Designing a minibinder against TnpV

The target was the TnpV protein from Eubacteriales.

Target sequence: MKLTYTNVNGYLIPNLTYKSGEQMEQLGKYGFLRRDYLKNHRNSTYQVMLLQDTIGEHLLEVDKAAREREEVILEQLEEKEPLPDKEKDQMAWVRAANQHRAIAEEIILKELIYA

Starting minibinder sequence: MSKEEKREKIRQDIKLLIDFFKNTMGPKAQEELQEIVEEYEEEDGGDGEESDEKLLKKLYELFQKYFN

Modelled complex:
């Protein structure tokens, strides 16, 4: 989507345009996973949202909720299973961090993305 | 450790680091990761022992840059 602007007294005012394009440029990992899920498994819903220009807002909302949920889950996991000392064994730390993120991602996918 | 065991450990470490970076790095660092991976893939299909060692060294350097 392209945005066009009109200059009014030195201010650039956006013309009426399709908003979801700009909103989708702001998505993180979970926003794109939700988009792919809708596109592949809820295609009628996805197409309606595209036509109504509501897909961008939906994806941003899900992306934000997923990131907030991830932060909470990772905090809980570290409290129960602290990560090992990174300076003593960097690859052990990386392995544990990857395991925590995999657990969090599985939860988020079930709760928020594949809902 | 045998030669095959060393190569397998290198590939496992590569996978661990790439998974970590995909989940933790912002856009600028993701671009650096992509450039490293593309260079590796263009080098003889990216499956030689020397290519794997070179990739792992670059991934360690990227880790030190952003996480130390």
């Amino acid at each position: 989507m392209k945005l066009t602007y009109t200059n009014v007294n030195g201010y650039l005012i956006p013309n009426l345009t399709y908003k979801s394009g700009e909103q989708m440029e702001q998505l993180g990992k979970y926003g794109f996973l939700r988009r792919d899920y809708l596109k592949n498994h809820r295609n009628s819903t996805y197409q309606v949202m595209l036509l109504q220009d509501t897909i961008g807002e939906h994806l941003l909302e899900v992306d934000k909720a997923a990131r907030e949920r991830e932060e909470v889950i990772l905090e809980q996991l570290e409290e129960k299973e602290p990560l090992p000392d990174k300076e003593k064994d960097q690859m052990a730390w990386v392995r544990a961090a990857n395991q925590h993120r995999a657990i969090a991602e599985e939860i988020i996918l079930k709760e928020l993305i594949y809902a | 450790m045998s030669k095959e065991e060393k190569r397998e450990k290198i590939r496992q470490d590569i996978k661990l680091l790439i998974d970590f970076f995909k989940n933790t790095m912002g856009p600028k660092a993701q671009e650096e990761l992509q450039e490293i991976v593309e260079e590796y893939e263009e080098e003889d299909g990216g499956d030689g022992e020397e290519s794997d060692e070179k990739l792992l060294k670059k991934l360690y350097e990227l880790f030190q840059k952003y996480f130390n």

Every structure here was computed rather than measured, as was every judgment of whether a mutation strengthened, weakened or preserved binding.

The first variant put glutamine in place of the binder's Phe63, and it scored far below the starting design. From the binder's third helix, the phenylalanine ring had rested against Lys86, Gln90, Trp93 and Val94 of the target. With glutamine, no reliable bound structure emerged, suggesting that a polar amide could not stand in for a ring on this largely hydrophobic patch.

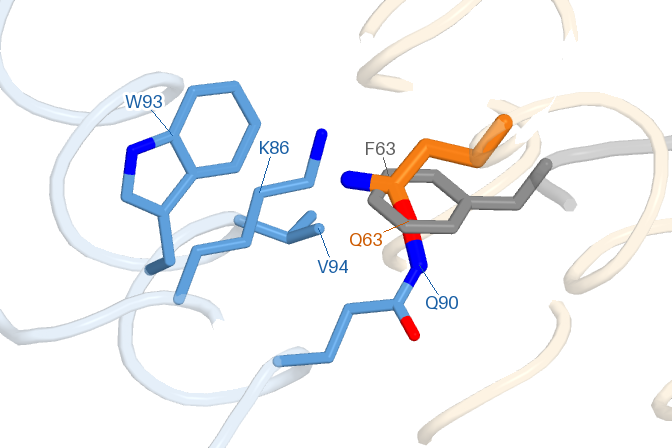
Glutamine (orange) in place of the binder's Phe63 (gray), with target residues Lys86, Gln90, Trp93 and Val94 in blue. Only one of the repeated predictions is pictured each time, with dashes for its possible hydrogen bonds; a bond that most other predictions lack is treated as absent in the text.

Valine in place of Asp13, together with glutamine in place of Asp19, made the modelled interaction much weaker. Both positions lay on the binder's first helix, where Asp13 had leaned on the target's Met91 and Asp19 had only grazed its Asn98. The variant could not be placed on the target with confidence, and neither mutation could be blamed individually.

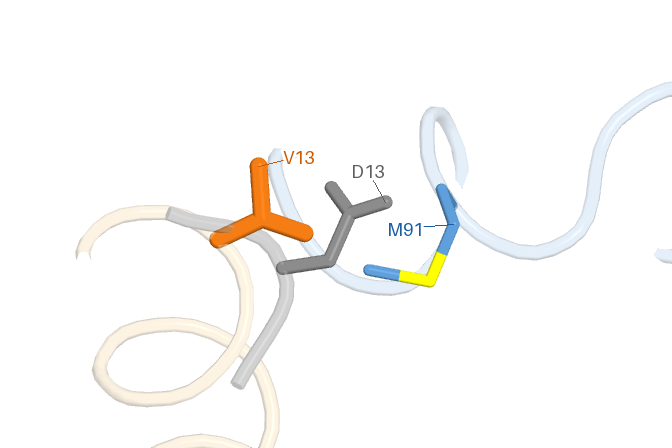
Valine in place of Asp13, overlaid on the earlier design's pose beside target Met91.

With asparagine in place of Gln64, the binder scored about level with the starting design, which remained the current lead. Glutamine had reached from the third helix to hydrogen-bond with the target's Gln90, while the shorter asparagine only brushed it. That bond apparently contributed little.

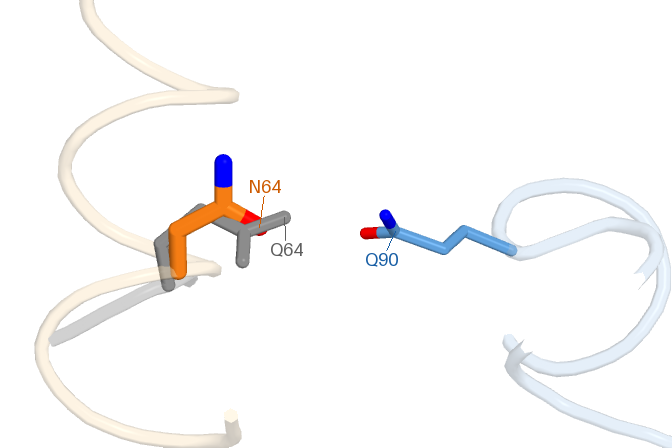
Asparagine in place of Gln64, next to target Gln90.

Methionine in place of Thr24 left predicted affinity essentially unchanged and was not kept. The threonine, on the first helix, had sat against the target's Arg101, whereas methionine found no lasting partner. The original contact therefore seemed dispensable.

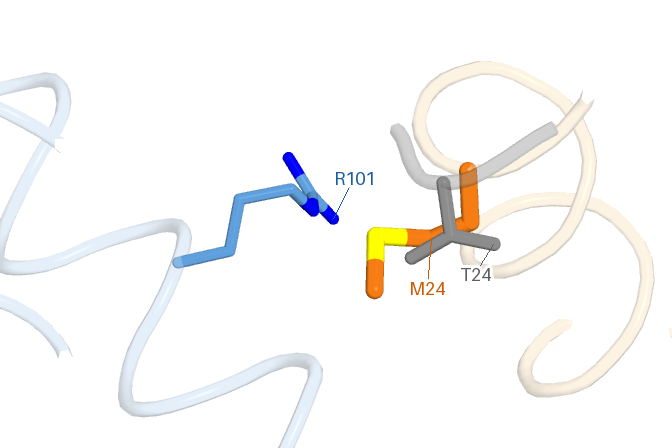
Methionine in place of Thr24, near target Arg101.

A variant with aspartate in place of Phe20 was expected to be a far weaker binder. This first-helix ring had covered the target's Trp93, Val94 and Ala97, and without it the binding geometry became uncertain. Aspartate probably gave up hydrophobic contact while also bringing a charge to a surface with little to compensate for it.

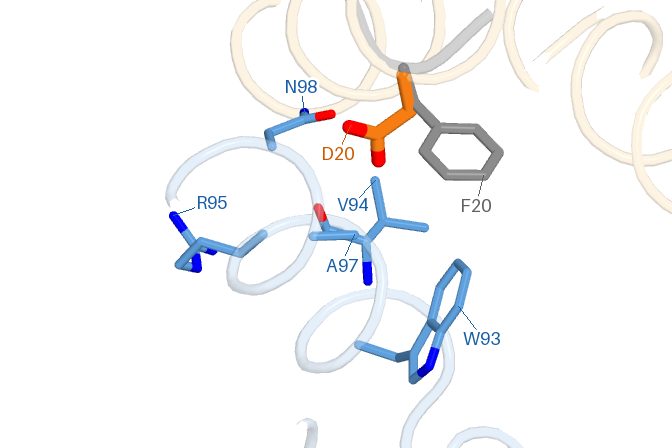
Aspartate in place of Phe20, overlaid on the earlier pose with target Trp93, Val94, Arg95, Ala97 and Asn98.

Aspartate in place of Leu16 outperformed the starting design in silico, and this variant became the current lead. From the first helix, leucine had lain against the target's Met91 and Arg95 and made a backbone hydrogen bond to Asn98. Aspartate let go of Met91, kept the other contacts and added a salt bridge to Arg95. The binder's Asp13, about a helical turn away, gained a salt bridge to the same arginine. Pairing that positive charge with carboxylates was the likely source of the improvement.

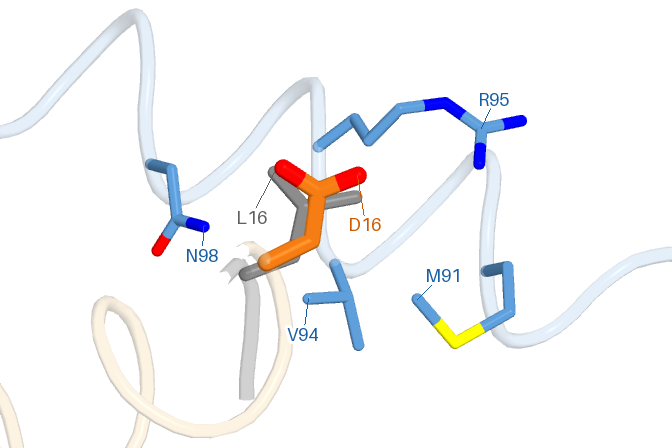
Aspartate in place of Leu16, among target Met91, Val94, Arg95 and Asn98.

Lysine in place of Phe63 was expected to reduce affinity sharply relative to the current lead. The ring's fit against the target's Lys86, Gln90, Trp93 and Val94 gave way to a complex too uncertain to interpret. Lysine offered no flat aromatic face, and its positive charge may have been unwelcome near Lys86.

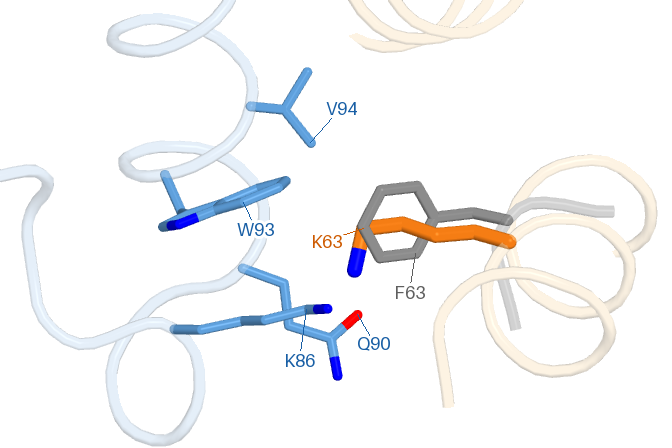
Lysine in place of Phe63, with target Lys86, Gln90, Trp93 and Val94.

The next variant carried leucine in place of Asp13, and the modelled interaction got much weaker. The aspartate had both touched the target's Met91 and paired with its Arg95; with leucine, no dependable binding arrangement was found. Although leucine might seem a good neighbor for methionine, it could not form a salt bridge, which pointed to the value of the negative charge here.

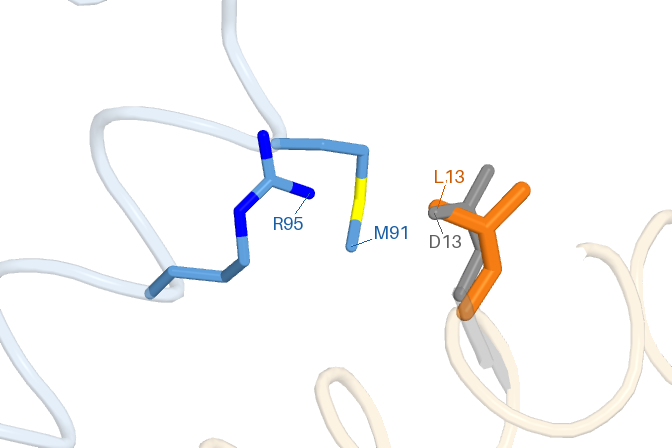
Leucine in place of Asp13, beside target Met91 and Arg95.

Glutamine in place of Asp16, combined with isoleucine in place of Phe20, scored far below the current lead. Asp16 had formed a salt bridge with the target's Arg95, Phe20 had covered Trp93, Val94 and Ala97, and both had made backbone hydrogen bonds to Asn98. No trustworthy complex was predicted. Because a charge and a ring disappeared together, this variant could not separate their effects.

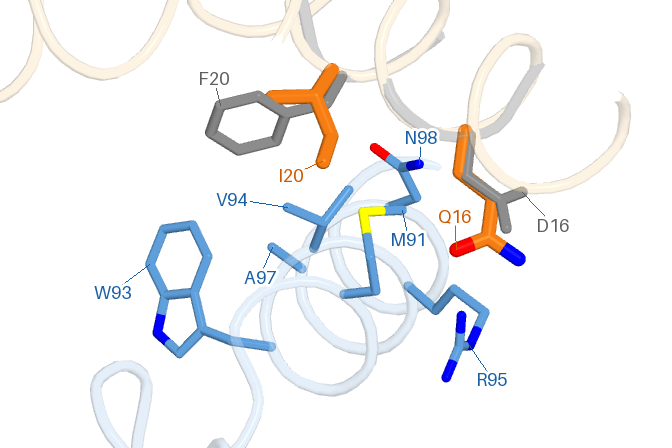
Glutamine in place of Asp16 and isoleucine in place of Phe20, overlaid on the earlier pose near target Trp93, Val94, Arg95 and Asn98.

With arginine in place of Phe63, the design underperformed in silico by a wide margin. Phenylalanine had nestled among the target's Lys86, Gln90, Trp93 and Val94, but arginine left the binder's position unresolved. Arginine can stack on tryptophan, yet this site seemed to suit it no better than it had suited lysine or glutamine.

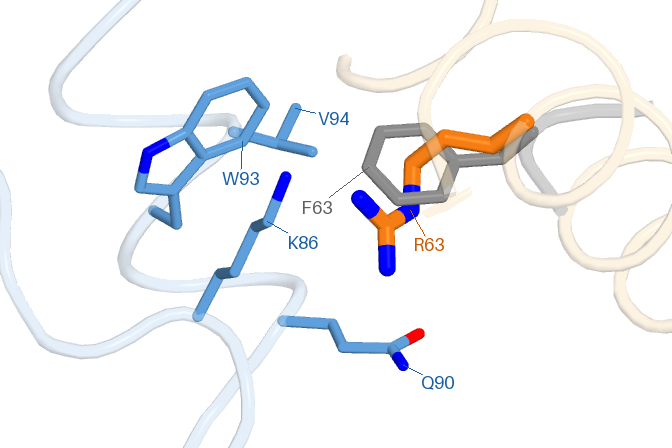
Arginine in place of Phe63, with target Lys86, Gln90, Trp93 and Val94.

Methionine in place of Phe63 made the modelled interaction weaker, though less severely than the earlier replacements there. It held on to the target's Gln90 and Trp93 but lost Lys86 and Val94. Hydrophobic character appeared to do part of the job, with the breadth of the ring needed to span the whole patch.

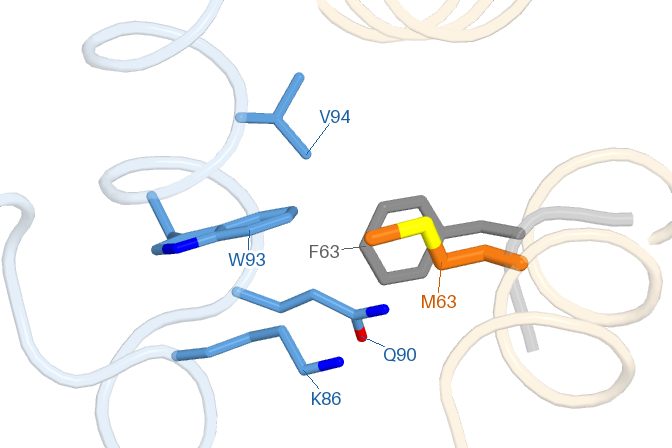
Methionine in place of Phe63, alongside target Lys86, Gln90, Trp93 and Val94.

Threonine in place of Asp19 was expected to enhance affinity, and it joined Asp16 in the current lead. Where aspartate had hardly reached the target's Asn98, threonine settled against it. The compact, branched side chain may have fitted the asparagine more snugly, and removing a charge with no salt-bridge partner on the target may also have helped.

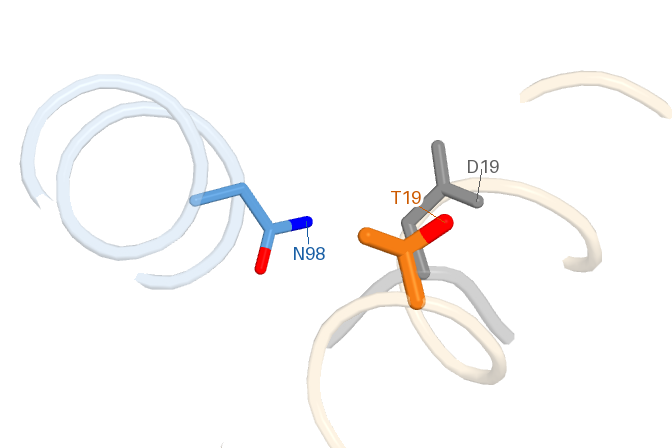
Threonine in place of Asp19, next to target Asn98.

Isoleucine in place of Phe20, now on its own, scored far below the current lead. It kept contact with the target's Trp93 and Val94 and preserved the backbone hydrogen bond to Asn98, but no longer reached Ala97. Elsewhere on the binder, Asp13 lost its salt bridge to target Arg95 and Leu17 came away from target Val94, although Phe67 gained contact with target Trp93. Trading the ring for a smaller, branched side chain seemed to unsettle the seating of the first helix.

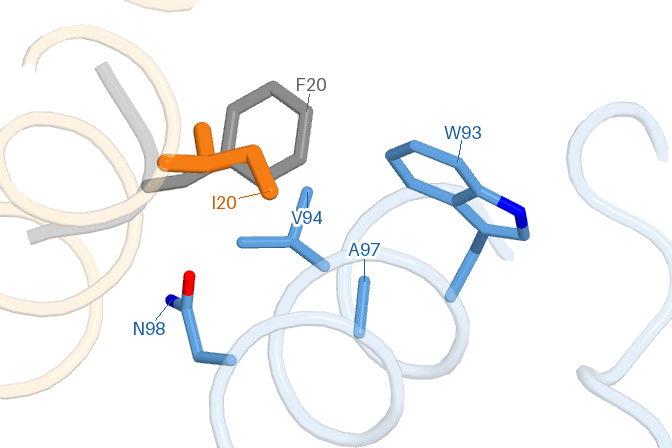
Isoleucine in place of Phe20, with target Trp93, Val94, Ala97 and Asn98.

A variant with glutamate in place of Asp16 and asparagine in place of Phe67 was expected to be a weaker binder. In the current lead, Asp16 lay against the target's Arg95, by now without a clear salt bridge, and made a backbone hydrogen bond to Asn98. Glutamate retained both contacts and added a hydrogen bond to Asn98. On the third helix, Asn67 preserved phenylalanine's backbone hydrogen bond to target Lys86. The contacts did not explain the decline, and either mutation could have caused it.

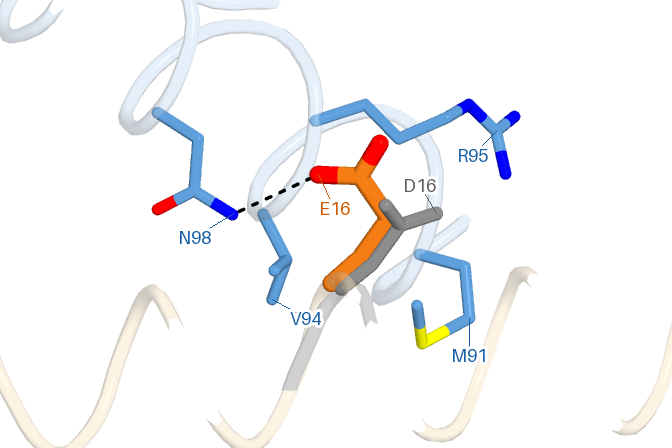
Glutamate in place of Asp16, among target Met91, Val94, Arg95 and Asn98.

Arginine in place of Tyr60 performed about as well in silico as the current lead and was not carried forward. The tyrosine, on the third helix, had rested on the target's Met91, while arginine merely skimmed Met91 and Gln90. Unlike the rings at binder positions 20 and 63, this one appeared replaceable.

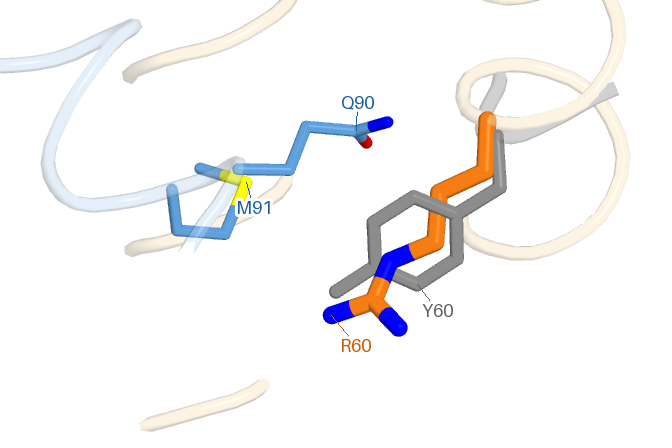
Arginine in place of Tyr60, near target Gln90 and Met91.

Asparagine in place of Gln64 was then tried in the current lead, and the modelled interaction again held steady. The hydrogen bond from position 64 to the target's Gln90 faded to a light touch, while the binder's terminal Asn68 picked up its own bond to Gln90. One may have offset the other, and the mutation was not kept.

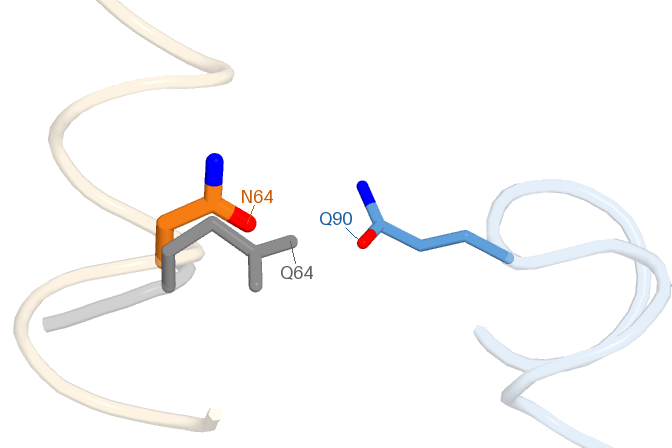
Asparagine in place of Gln64, shown with target Gln90.

Glutamate in place of Thr24, paired with aspartate in place of Gln64, scored above the current lead, and both mutations were carried forward. Thr24 had by then been making only glancing contact with the target's Arg101, whereas glutamate formed a salt bridge with it. Asp64 gave up the hydrogen bond to target Gln90 and scarcely met that residue, but the binder's Asn68 gained hydrogen bonds to both Gln90 and Lys86. The salt bridge was a plausible contributor, since uncharged methionine at position 24 had made no difference, but neither mutation was tested alone.

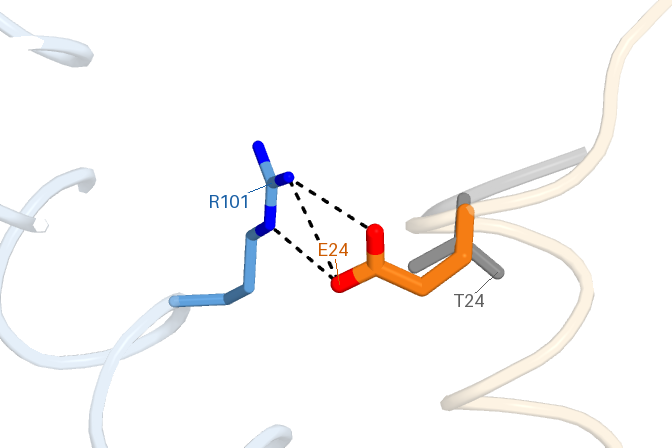
Glutamate in place of Thr24, beside target Arg101.

Tryptophan in place of Asn23, along with threonine in place of Asp64, was expected to reduce affinity. On the first helix, Asn23 had lain against the target's Arg101, and tryptophan extended that contact to Glu105. Thr64, however, had no consistent target partner, and the binder's Asn68 lost its hydrogen bonds to target Lys86 and Gln90. Those losses may have outweighed the added surface, though the bulky tryptophan could also have carried a cost.

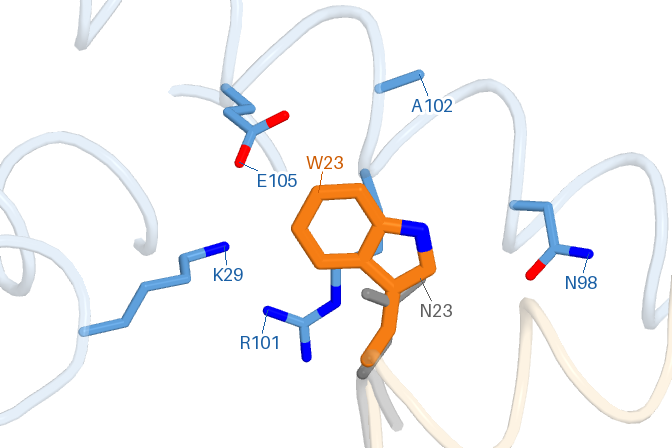
Tryptophan in place of Asn23, with target Lys29, Asn98, Arg101, Ala102 and Glu105.

With tyrosine in place of Phe20 and threonine in place of Phe63, the modelled interaction got far weaker. Tyrosine reproduced the old contacts with the target's Trp93, Val94, Ala97 and Asn98. The small threonine lost Lys86, Trp93 and Val94 and only grazed Gln90, while the binder's Phe67 and Asn68 lost their hydrogen bonds to the target. Position 63 was the likelier cause, given its earlier sensitivity, but tyrosine was not thereby shown to be harmless.

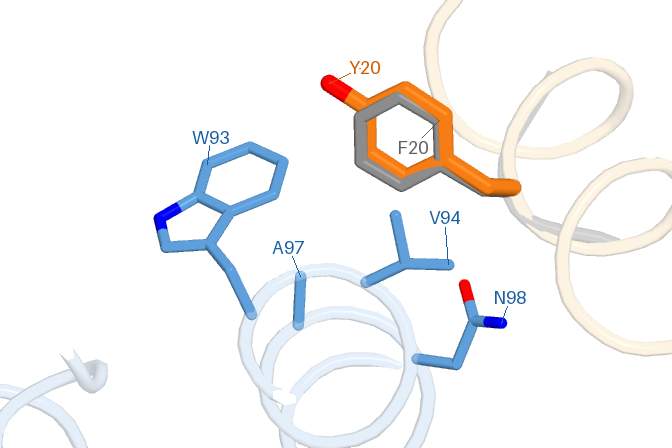
Tyrosine in place of Phe20, with target Trp93, Val94, Ala97 and Asn98.

The best design overall carried aspartate in place of Leu16, threonine in place of Asp19, glutamate in place of Thr24 and aspartate in place of Gln64. It was expected to be a much stronger binder than the starting design, and its interface was predicted with confidence.

Final minibinder sequence: MSKEEKREKIRQDIKDLITFFKNEMGPKAQEELQEIVEEYEEEDGGDGEESDEKLLKKLYELFDKYFN

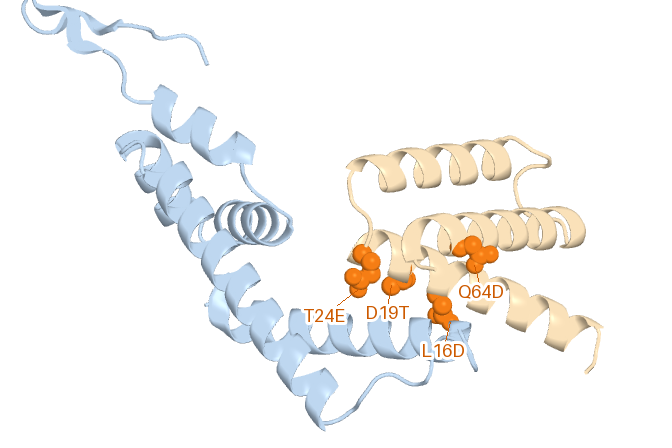
The whole final complex, with the target in pale blue, the binder in pale orange and the side chains that differ from the start as orange spheres.

Taken together, the predictions favored a binder that covered the target's helical patch around Trp93 and Val94 with phenylalanines at positions 20 and 63, with Leu17 alongside on the target's Met91 and Val94. Around that hydrophobic center, they favored acidic side chains facing the target's arginines: aspartates at 13 and 16 beside Arg95 and, on the evidence of a paired mutation, glutamate at 24 beside Arg101. Neutral threonine was preferred to aspartate at 19, against the target's Asn98. At the binder's end, Phe67 and Asn68 supplied hydrogen bonds in the region of target Lys86 and Gln90, while positions 60 and 64 tolerated the single mutations tried.

The predictions argued against polar or charged replacements for either central phenylalanine, against even hydrophobic replacements that lacked the ring, and against a hydrophobic side chain at position 13. Negative charge was favored where the target offered a positive partner, and the hydrophobic center was best left to aromatic rings.